User: The target is a DUF4124 domain-containing protein from Gammaproteobacteria.

Target sequence: MRRWVLTFSLLMVIAPSHAQIYRWTDEQGRVHFGERPGQGAEQVEVNPQIIERDAQVRQREQNLRRIMDVRSEERAAEQLKLTEQRNRQRAQCDAFRRQLAQLDKRVFRYEEDASGRQIEVDRKRVEARKAELTTLVQERC

Starting antibody Fv: VH: QVQLVQSGAEVKKPGASVKVSCKASGYTFSDSRMHWVRQAPGQGLEWMGYISANLLLIKYNEKFKGKATMTSDTSASTAYMELSSLRSDDTAVYYCARSRWISSNLLDYWGQGTTVTVSS VL: DIVMTQSPSTLSASVGDRVTITCKASQSVDDFLAWYQQKPGKAPKLLISDADKLQSGVPSRFSGSGSGTEFTLTISSLQPDDFATYFCQQYYSSSVTFGQGTKLEIK

Computed backbone of the complex, before any changes:
Amino acid sequence: MRRWVLTFSLLMVIAPSHAQIYRWTDEQGRVHFGERPGQGAEQVEVNPQIIERDAQVRQREQNLRRIMDVRSEERAAEQLKLTEQRNRQRAQCDAFRRQLAQLDKRVFRYEEDASGRQIEVDRKRVEARKAELTTLVQERC
Amino acid sequence: QVQLVQSGAEVKKPGASVKVSCKASGYTFSDSRMHWVRQAPGQGLEWMGYISANLLLIKYNEKFKGKATMTSDTSASTAYMELSSLRSDDTAVYYCARSRWISSNLLDYWGQGTTVTVSS
Amino acid sequence: DIVMTQSPSTLSASVGDRVTITCKASQSVDDFLAWYQQKPGKAPKLLISDADKLQSGVPSRFSGSGSGTEFTLTISSLQPDDFATYFCQQYYSSSVTFGQGTKLEIK
Repeated sequence: MRRWVLTFSLLMVIAPSHAQIYRWTDEQGRVHFGERPGQGAEQVEVNPQIIERDAQVRQREQNLRRIMDVRSEERAAEQLKLTEQRNRQRAQCDAFRRQLAQLDKRVFRYEEDASGRQIEVDRKRVEARKAELTTLVQERC
Repeated sequence: QVQLVQSGAEVKKPGASVKVSCKASGYTFSDSRMHWVRQAPGQGLEWMGYISANLLLIKYNEKFKGKATMTSDTSASTAYMELSSLRSDDTAVYYCARSRWISSNLLDYWGQGTTVTVSS
Repeated sequence: DIVMTQSPSTLSASVGDRVTITCKASQSVDDFLAWYQQKPGKAPKLLISDADKLQSGVPSRFSGSGSGTEFTLTISSLQPDDFATYFCQQYYSSSVTFGQGTKLEIK
């Protein structure tokens, strides 16, 4: 009469093999993980406080990066707008000065009538154009 | 010979936008101003402003600031006028007209007009 | 803005009549004044520049006069082809303004 006693000592009965990890989202939109046997439909309790804290830190870091990215894009867009505005003003001022310098040149002092003949532009109109361009340079340059 | 050819008639609903084109030929586009003039049904002529490609300058009639946007493409010898947030009282014929910048704002040549109708 | 006021607003006349249309400016526009003719469904056509300079191809029965604040367009002998609306325009200031128009009706 020989029985092998398999003393698989049920000391492993004390091991919490019943730990279940539950995932839920709180009222602030934060994701939680935890063990909570026997609670109601919503598991607001997170069994490892450590896991919950790590998820909160990660979520906060992602939110901060997103905010910083949006602010960086806004600053870059504003700088581009200001640069384009300055470049446009510089180009416009150069155009004014070029036209002012050109007004005494013969090619800009003649126009063509309906029969194709060149007629000298009236000096009064040339003087009015000089005055306009001089004012534009003073006001915008 | 100077010629200004505008895009065809447009029918739009309130709140929409429309962009009218004016293609120029027979002269150096950049040496001139392109003006836009509105004529509501049975009404007179109303100046909207001009664009000068040579001076990089746009002058609006204050009444149309925020309503009209004038642009040009010198390489295509084409001027554009866009109307935003259309209302029924934007119904009109829209003309382009040129002036030689040296001759001030004398409107010596006109496009055929573009009818814009705004109806629900 | 420089206000341009035309008179009369409507004018009825017979072929052969002498017709005068007046344009008043709210301030001096020197001689920077143009006259346009517009027929129904058509774009305006430039008739006169600089108050009195007849454009090429425009009939000699059209003439302009005036300076400063008062201007006239005259048709010396009205023809059937002259049925149209006429506009004055100042180009003295950087902002263009037109008169309200004069409709010329031929009997």

Expert: None of these binders has been made or tested, so all structures and binding effects are predictions.

User: With each chain numbered sequentially, what does heavy Leu55→Val + heavy Ser104→Arg do?

Expert: The variant is predicted to bind worse, so the starting design stays. Heavy Leu55, in CDR-H2, rests against target Phe96, Gln99 and Leu133, while heavy Ser104, in CDR-H3, grazes target Arg129. The variant cannot be placed reliably. Valine may be too short for that helical patch, and arginine may be repelled by target Arg129.

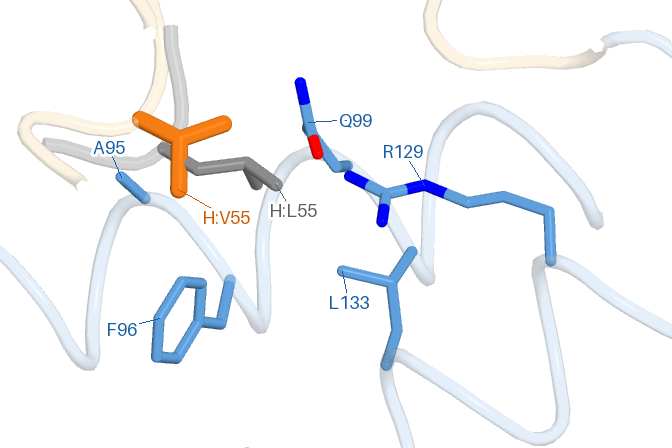
Heavy Leu55→Val near target Phe96, Gln99 and Leu133, with the old side chain gray, the new one orange and target residues blue. Only one of the repeated predictions is pictured each time, with dashes for its possible hydrogen bonds; a bond that most other predictions lack is treated as absent in the text.

User: What about heavy Ser104→Leu + light Tyr91→Glu?

Expert: Predicted binding is improved, making this the best design so far. Heavy Leu104 lies against target Ala128 and Arg129, where serine hardly reached. In CDR-L3, light Tyr91 has no steady partner, but glutamate forms a salt bridge with target Arg125. Heavy Ser103 also gains a backbone hydrogen bond to that arginine. Added nonpolar contact and a matched charge could both help, and their shares cannot be separated.

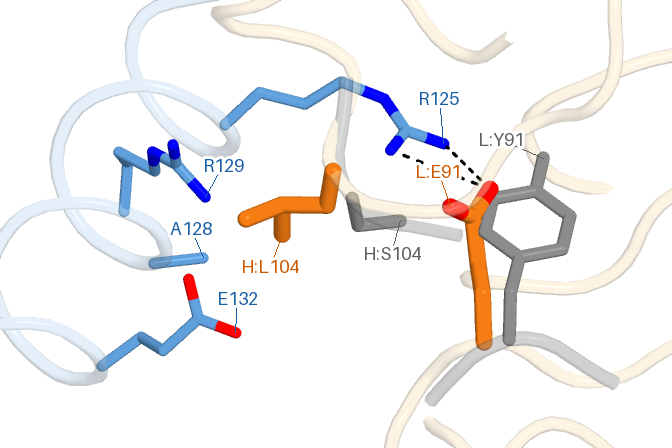
Heavy Ser104→Leu + light Tyr91→Glu beside target Arg125, Ala128 and Arg129.

User: With those carried forward, how does heavy Asn54→Trp + heavy Ser103→Tyr fare?

Expert: It is expected to reduce affinity sharply and is dropped. Heavy Asn54 only skims target Ala95 and Gln99, and heavy Ser103 makes the backbone hydrogen bond to target Arg125. No dependable pose emerges for the variant. Large aromatic rings may simply lack room at one or both sites.

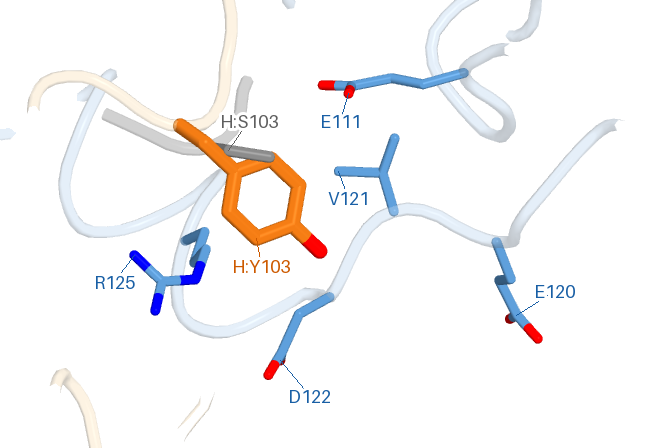
Heavy Ser103→Tyr near target Val121, Asp122 and Arg125.

User: And heavy Arg98→Glu + light Ser56→Gly?

Expert: This step is computed to be favorable and becomes the best design so far. At the base of CDR-H3, heavy Arg98 brushes target Asp113 and Ala114, whereas glutamate settles against Ala114. In CDR-L2, light Ser56 has faint contact with target Asp113 and Arg117, and glycine has no lasting contact. Elsewhere, heavy Arg100 gains contact with target Ile119 but loses its salt bridge to target Glu111. These mixed changes do not clearly explain the gain.

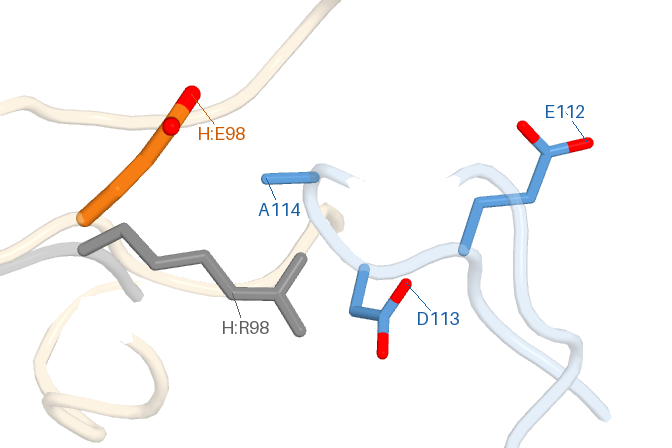
Heavy Arg98→Glu beside target Glu112, Asp113 and Ala114.

User: What happens with heavy Tyr109→Leu + light Lys53→Gln?

Expert: Predicted binding is greatly reduced, and neither edit is kept. Heavy Tyr109, in CDR-H3, leans on target Asp113 and Ala114 and hydrogen-bonds to Ser115. Light Lys53, in CDR-L2, hydrogen-bonds to the backbone of target Glu120. The new contacts are uncertain, but leucine lacks the ring and hydroxyl, and glutamine removes a positive charge near an acidic stretch. Either loss could matter.

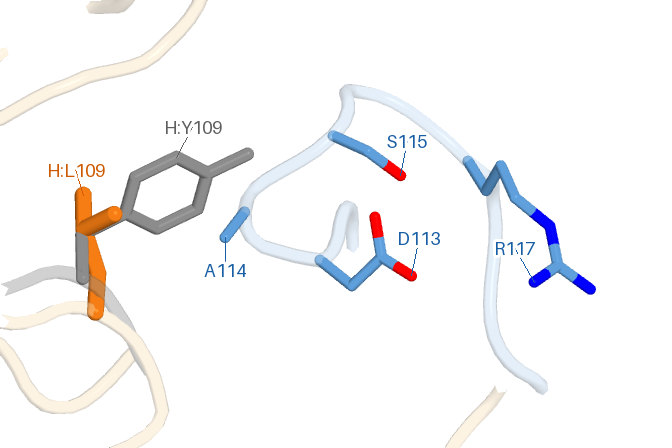
Heavy Tyr109→Leu near target Asp113, Ala114 and Ser115.

User: How about heavy Asn54→Gln + heavy Arg100→Thr?

Expert: This pair is predicted to bind far worse and is set aside. Heavy Asn54 is marginal at the interface, but heavy Arg100, in CDR-H3, lies along target Glu111, Asp113 and Ile119. The variant has no trustworthy pose. A short, neutral threonine plausibly suits those acidic residues less well than arginine does, even with target Arg117 nearby.

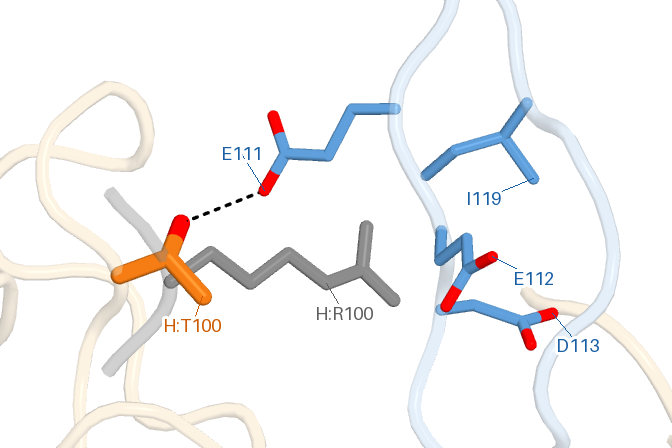
Heavy Arg100→Thr near target Glu111, Asp113 and Ile119.

User: What does light Phe32→Tyr + light Lys53→Tyr give?

Expert: The result is computed to be strongly unfavorable, so both edits are discarded. Light Phe32, in CDR-L1, sits against target Lys124, Arg125 and Ala128, and light Lys53 reaches the backbone of target Glu120. With the variant's placement unresolved, the reasons are tentative: the added hydroxyl may crowd the first site, or the second may miss lysine's charge.

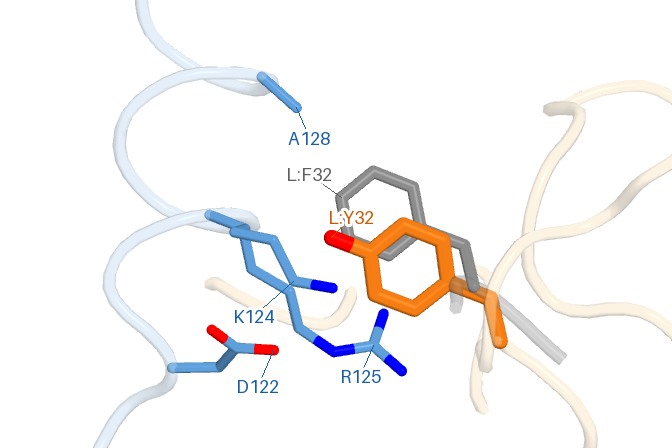
Light Phe32→Tyr beside target Lys124, Arg125 and Ala128.

User: And heavy Tyr109→Lys + light Asp30→Pro?

Expert: These edits are expected to reduce affinity and are not kept. Heavy Lys109 only grazes target Ala114, giving up tyrosine's contact with target Asp113 and its hydrogen bond to Ser115. In CDR-L1, proline loses the faint contact of light Asp30 with target Lys124. Together with the leucine variant, this suggests that tyrosine suits heavy position 109, though proline could also disturb its own loop.

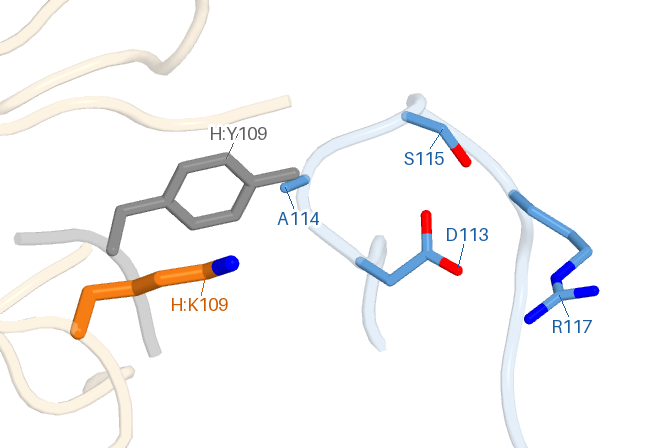
Heavy Tyr109→Lys near target Asp113, Ala114 and Ser115.

User: What comes of heavy Glu98→Arg + heavy Ile102→Leu?

Expert: The design is predicted to bind better and is now the best design so far. In CDR-H3, heavy Ile102 contacts target Glu111, Val121, Arg125 and Val126, with a backbone hydrogen bond to Glu111. Leucine instead nestles against target Phe108 and Val121, a more purely hydrophobic setting. The restored heavy Arg98 only skims target Glu112, Asp113 and Ala114. Heavy Arg100 regains its salt bridge with target Glu111, and heavy Val2 adds a backbone hydrogen bond with target Ala114. Leucine's fit may be the reason, but no variant isolates it.

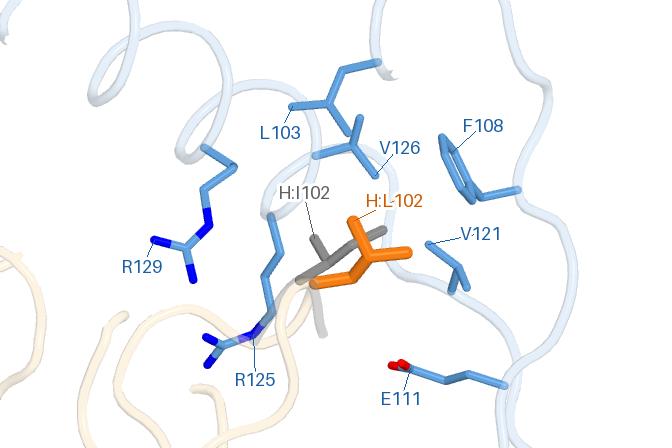
Heavy Ile102→Leu among target Phe108, Glu111, Val121 and Val126.

User: From there, what about heavy Arg100→Asn + heavy Ser103→Trp?

Expert: Predicted binding is much reduced, so the step is rejected. Heavy Arg100 pairs with target Glu111, and heavy Ser103 has its backbone bond to target Arg125. The variant finds no convincing pose. Asparagine cannot form the salt bridge, and tryptophan, like tyrosine earlier, may be too bulky to replace serine.

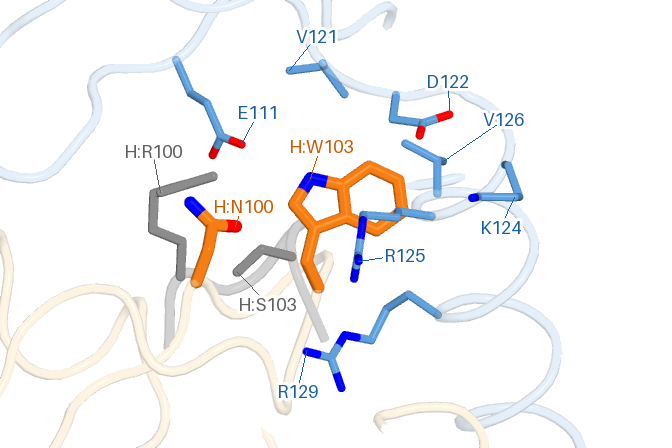
Heavy Arg100→Asn + heavy Ser103→Trp, laid onto the earlier design's pose, near target Glu111, Asp122 and Arg125.

User: How does heavy Leu55→His + light Lys53→Ser do?

Expert: It is computed to be highly unfavorable and is dropped. In the best design so far, heavy Leu55 covers target Phe96, Gln99 and Leu133, and light Lys53 now forms a salt bridge with target Asp122. Where the variant sits is unclear. Histidine is probably a poorer match for the largely nonpolar patch, and serine has no charge to offer the aspartate.

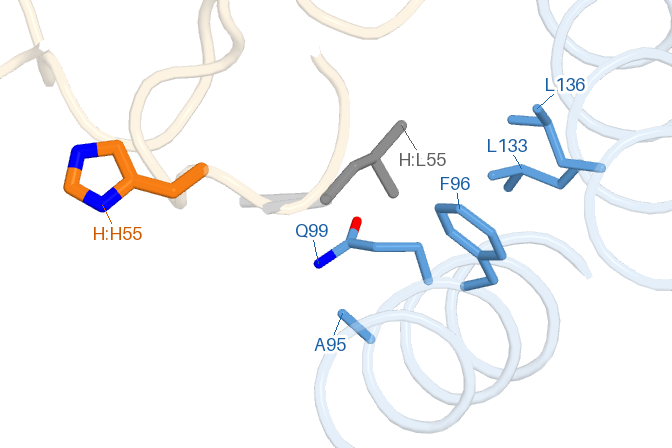
Heavy Leu55→His, overlaid on the earlier design's pose, near target Phe96, Gln99 and Leu133.

User: And heavy Leu55→Met + heavy Leu104→Trp?

Expert: This variant is predicted to bind worse, so both leucines stay. Methionine keeps the same target partners as heavy Leu55. Heavy Trp104 still touches target Ala128 and Arg129 and reaches Glu132, but lacks leucine's backbone hydrogen bond to Arg129. Nearby, heavy Trp101 leaves target Arg129 and Leu133 for Leu103, Phe108 and Glu111. The extra bulk may be rearranging CDR-H3 at a net cost.

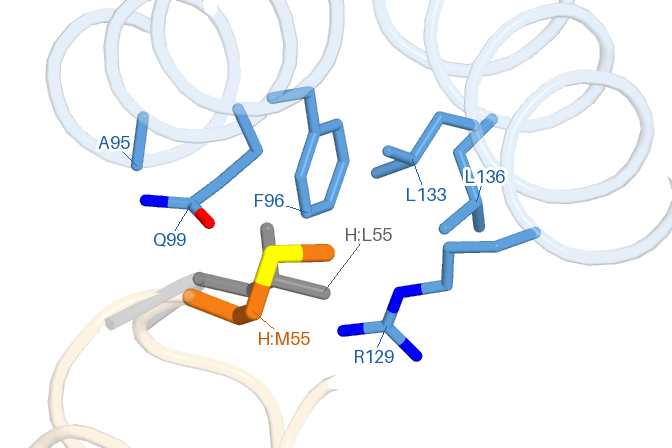
Heavy Leu55→Met beside target Phe96, Gln99 and Leu133.

User: What is the effect of heavy Leu57→Trp + heavy Arg98→Tyr?

Expert: The pair is expected to reduce affinity greatly and is not carried forward. In CDR-H2, tryptophan turns the glancing contacts of heavy Leu57 with target Phe96, Leu136 and Arg140 into firm ones. Heavy Tyr98 loses arginine's faint touch on target Glu112, Asp113 and Ala114. Packing is also lost between heavy Arg100 and target Glu111, and between heavy Trp101 and target Leu133. Those losses may contribute, but the contacts do not explain so large a drop.

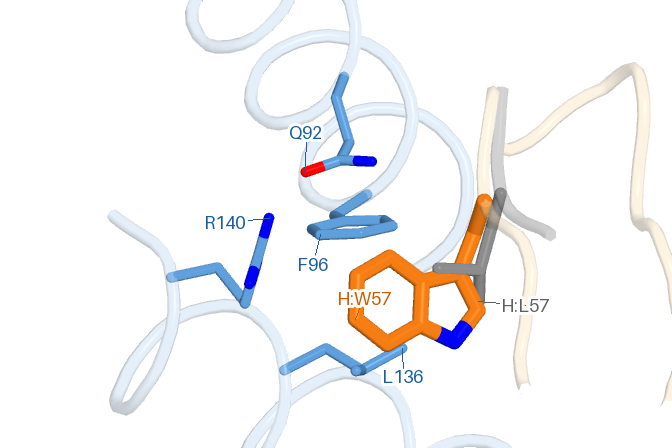
Heavy Leu57→Trp near target Phe96, Leu136 and Arg140.

User: What about heavy Leu104→Ala + light Lys53→Asp?

Expert: Predicted binding is severely reduced, and neither edit stays. Heavy Leu104 lies on target Ala128 and Arg129, while light Lys53 pairs with target Asp122. No reliable arrangement is found for the variant. Alanine would cover less of the helix, and aspartate would probably turn an attraction into a repulsion.

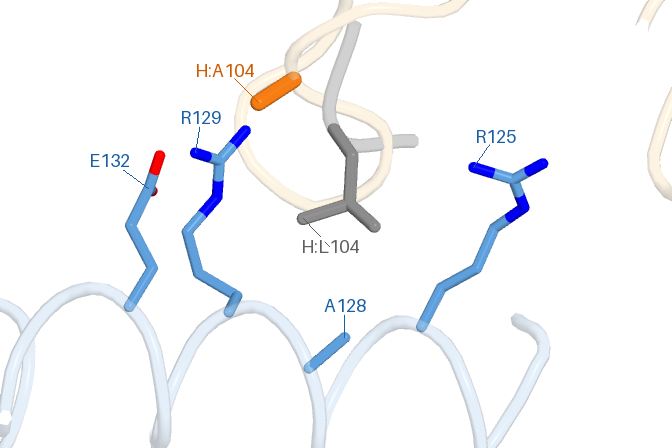
Heavy Leu104→Ala, placed on the earlier design's pose, near target Ala128 and Arg129.

User: How does heavy Asp108→Val + light Lys53→Tyr compare?

Expert: It is predicted to bind much worse and is set aside. In CDR-H3, heavy Val108 rests on target Ala114, which aspartate only brushed. Light Tyr53 hydrogen-bonds to target Asp113 and Arg117 and touches Ile119, but the salt bridge to target Asp122 is gone. Heavy Val2 also loses its hold on target Ala114. The new contacts apparently fail to repay these losses.

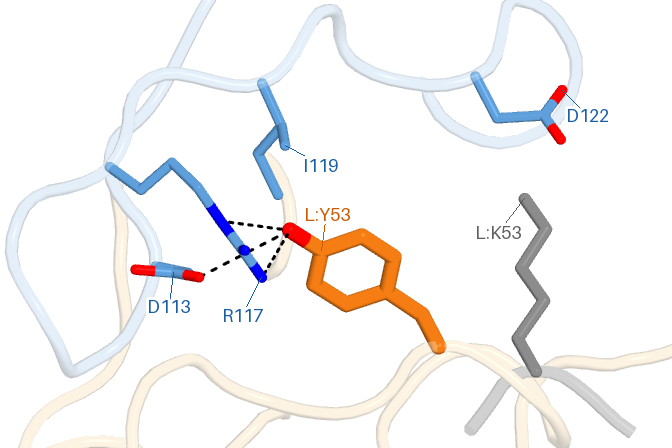
Light Lys53→Tyr among target Asp113, Arg117, Ile119 and Asp122.

User: And heavy Asn54→Asp + heavy Leu56→Thr?

Expert: This step is computed to be very unfavorable, so it is discarded. Heavy position 54 stays peripheral, just touching target Gln99. Heavy Thr56 keeps the backbone hydrogen bond to target Gln92 but trades leucine's packing against Ala91 and Gln92 for Ala95. Between the edits, heavy Leu55 loses target Phe96, Gln99 and Leu133, which suggests that its neighbors help to position it.

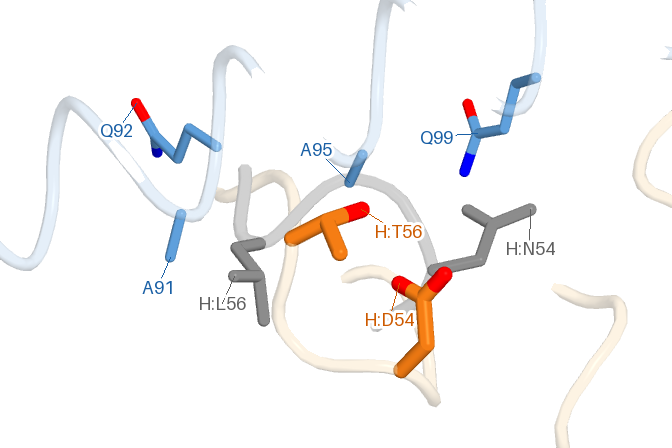
Heavy Asn54→Asp + heavy Leu56→Thr near target Ala91, Gln92, Ala95 and Gln99.

User: What does heavy Leu55→Ala + heavy Trp101→Ser do?

Expert: These edits are expected to reduce affinity steeply, and both are rejected. Alanine makes no steady contact where heavy Leu55 covered the patch around target Phe96. Heavy Trp101 spans target Gln99, Arg129 and Leu133, hydrogen-bonding with the first two, whereas serine merely grazes target Glu111 and Arg129. The binder also shifts on the target, consistent with the removal of hydrophobic anchoring.

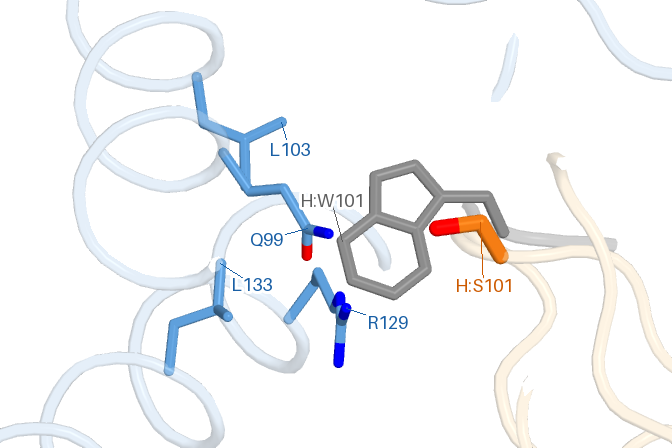
Heavy Trp101→Ser near target Gln99, Leu103, Arg129 and Leu133.

User: Which design is best overall?

Expert: The design from the ninth step is predicted to bind far better than the start, with moderate confidence in its modelled interface. It carries heavy Ile102→Leu + heavy Ser104→Leu + light Ser56→Gly + light Tyr91→Glu, with arginine back at heavy position 98.

Its sequence: VH: QVQLVQSGAEVKKPGASVKVSCKASGYTFSDSRMHWVRQAPGQGLEWMGYISANLLLIKYNEKFKGKATMTSDTSASTAYMELSSLRSDDTAVYYCARSRWLSLNLLDYWGQGTTVTVSS VL: DIVMTQSPSTLSASVGDRVTITCKASQSVDDFLAWYQQKPGKAPKLLISDADKLQGGVPSRFSGSGSGTEFTLTISSLQPDDFATYFCQQEYSSSVTFGQGTKLEIK

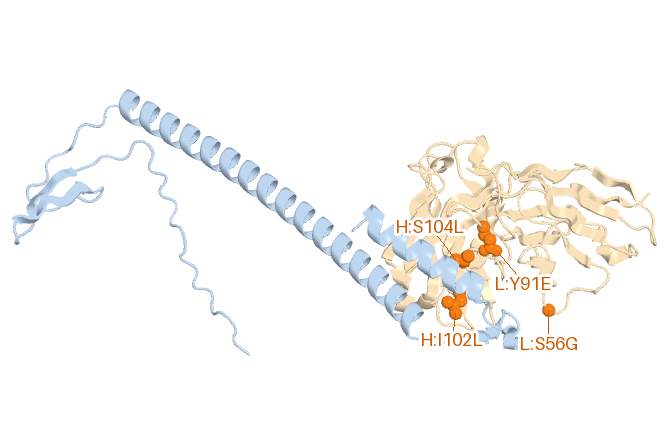
The whole final complex, with the target pale blue, the binder pale orange and side chains that differ from the start as orange spheres.

User: What does this target want from a binder?

Expert: The predictions favor hydrophobic heavy-chain side chains, although the paired edits make each position's role an inference. Heavy Leu55 and Trp101 cover the patch around target Gln99 and Leu133, and heavy Leu56 meets target Ala91 and Gln92. Heavy Leu102 fits target Phe108 and Val121, heavy Leu104 fits target Ala128 and Arg129, and heavy Tyr109 rests on target Ala114.

They also favor complementary charges: light Glu91 for target Arg125, light Asp31 for target Lys124, light Lys53 for target Asp122, heavy Arg100 for target Glu111 and heavy Arg33 for target Glu132.

They disfavor shrinking the hydrophobic anchors, removing the positive charge of light Lys53 or heavy Arg100, replacing heavy Asn54, and putting large aromatic rings at heavy positions 57, 103 or 104, even where a larger side chain touches more of the target.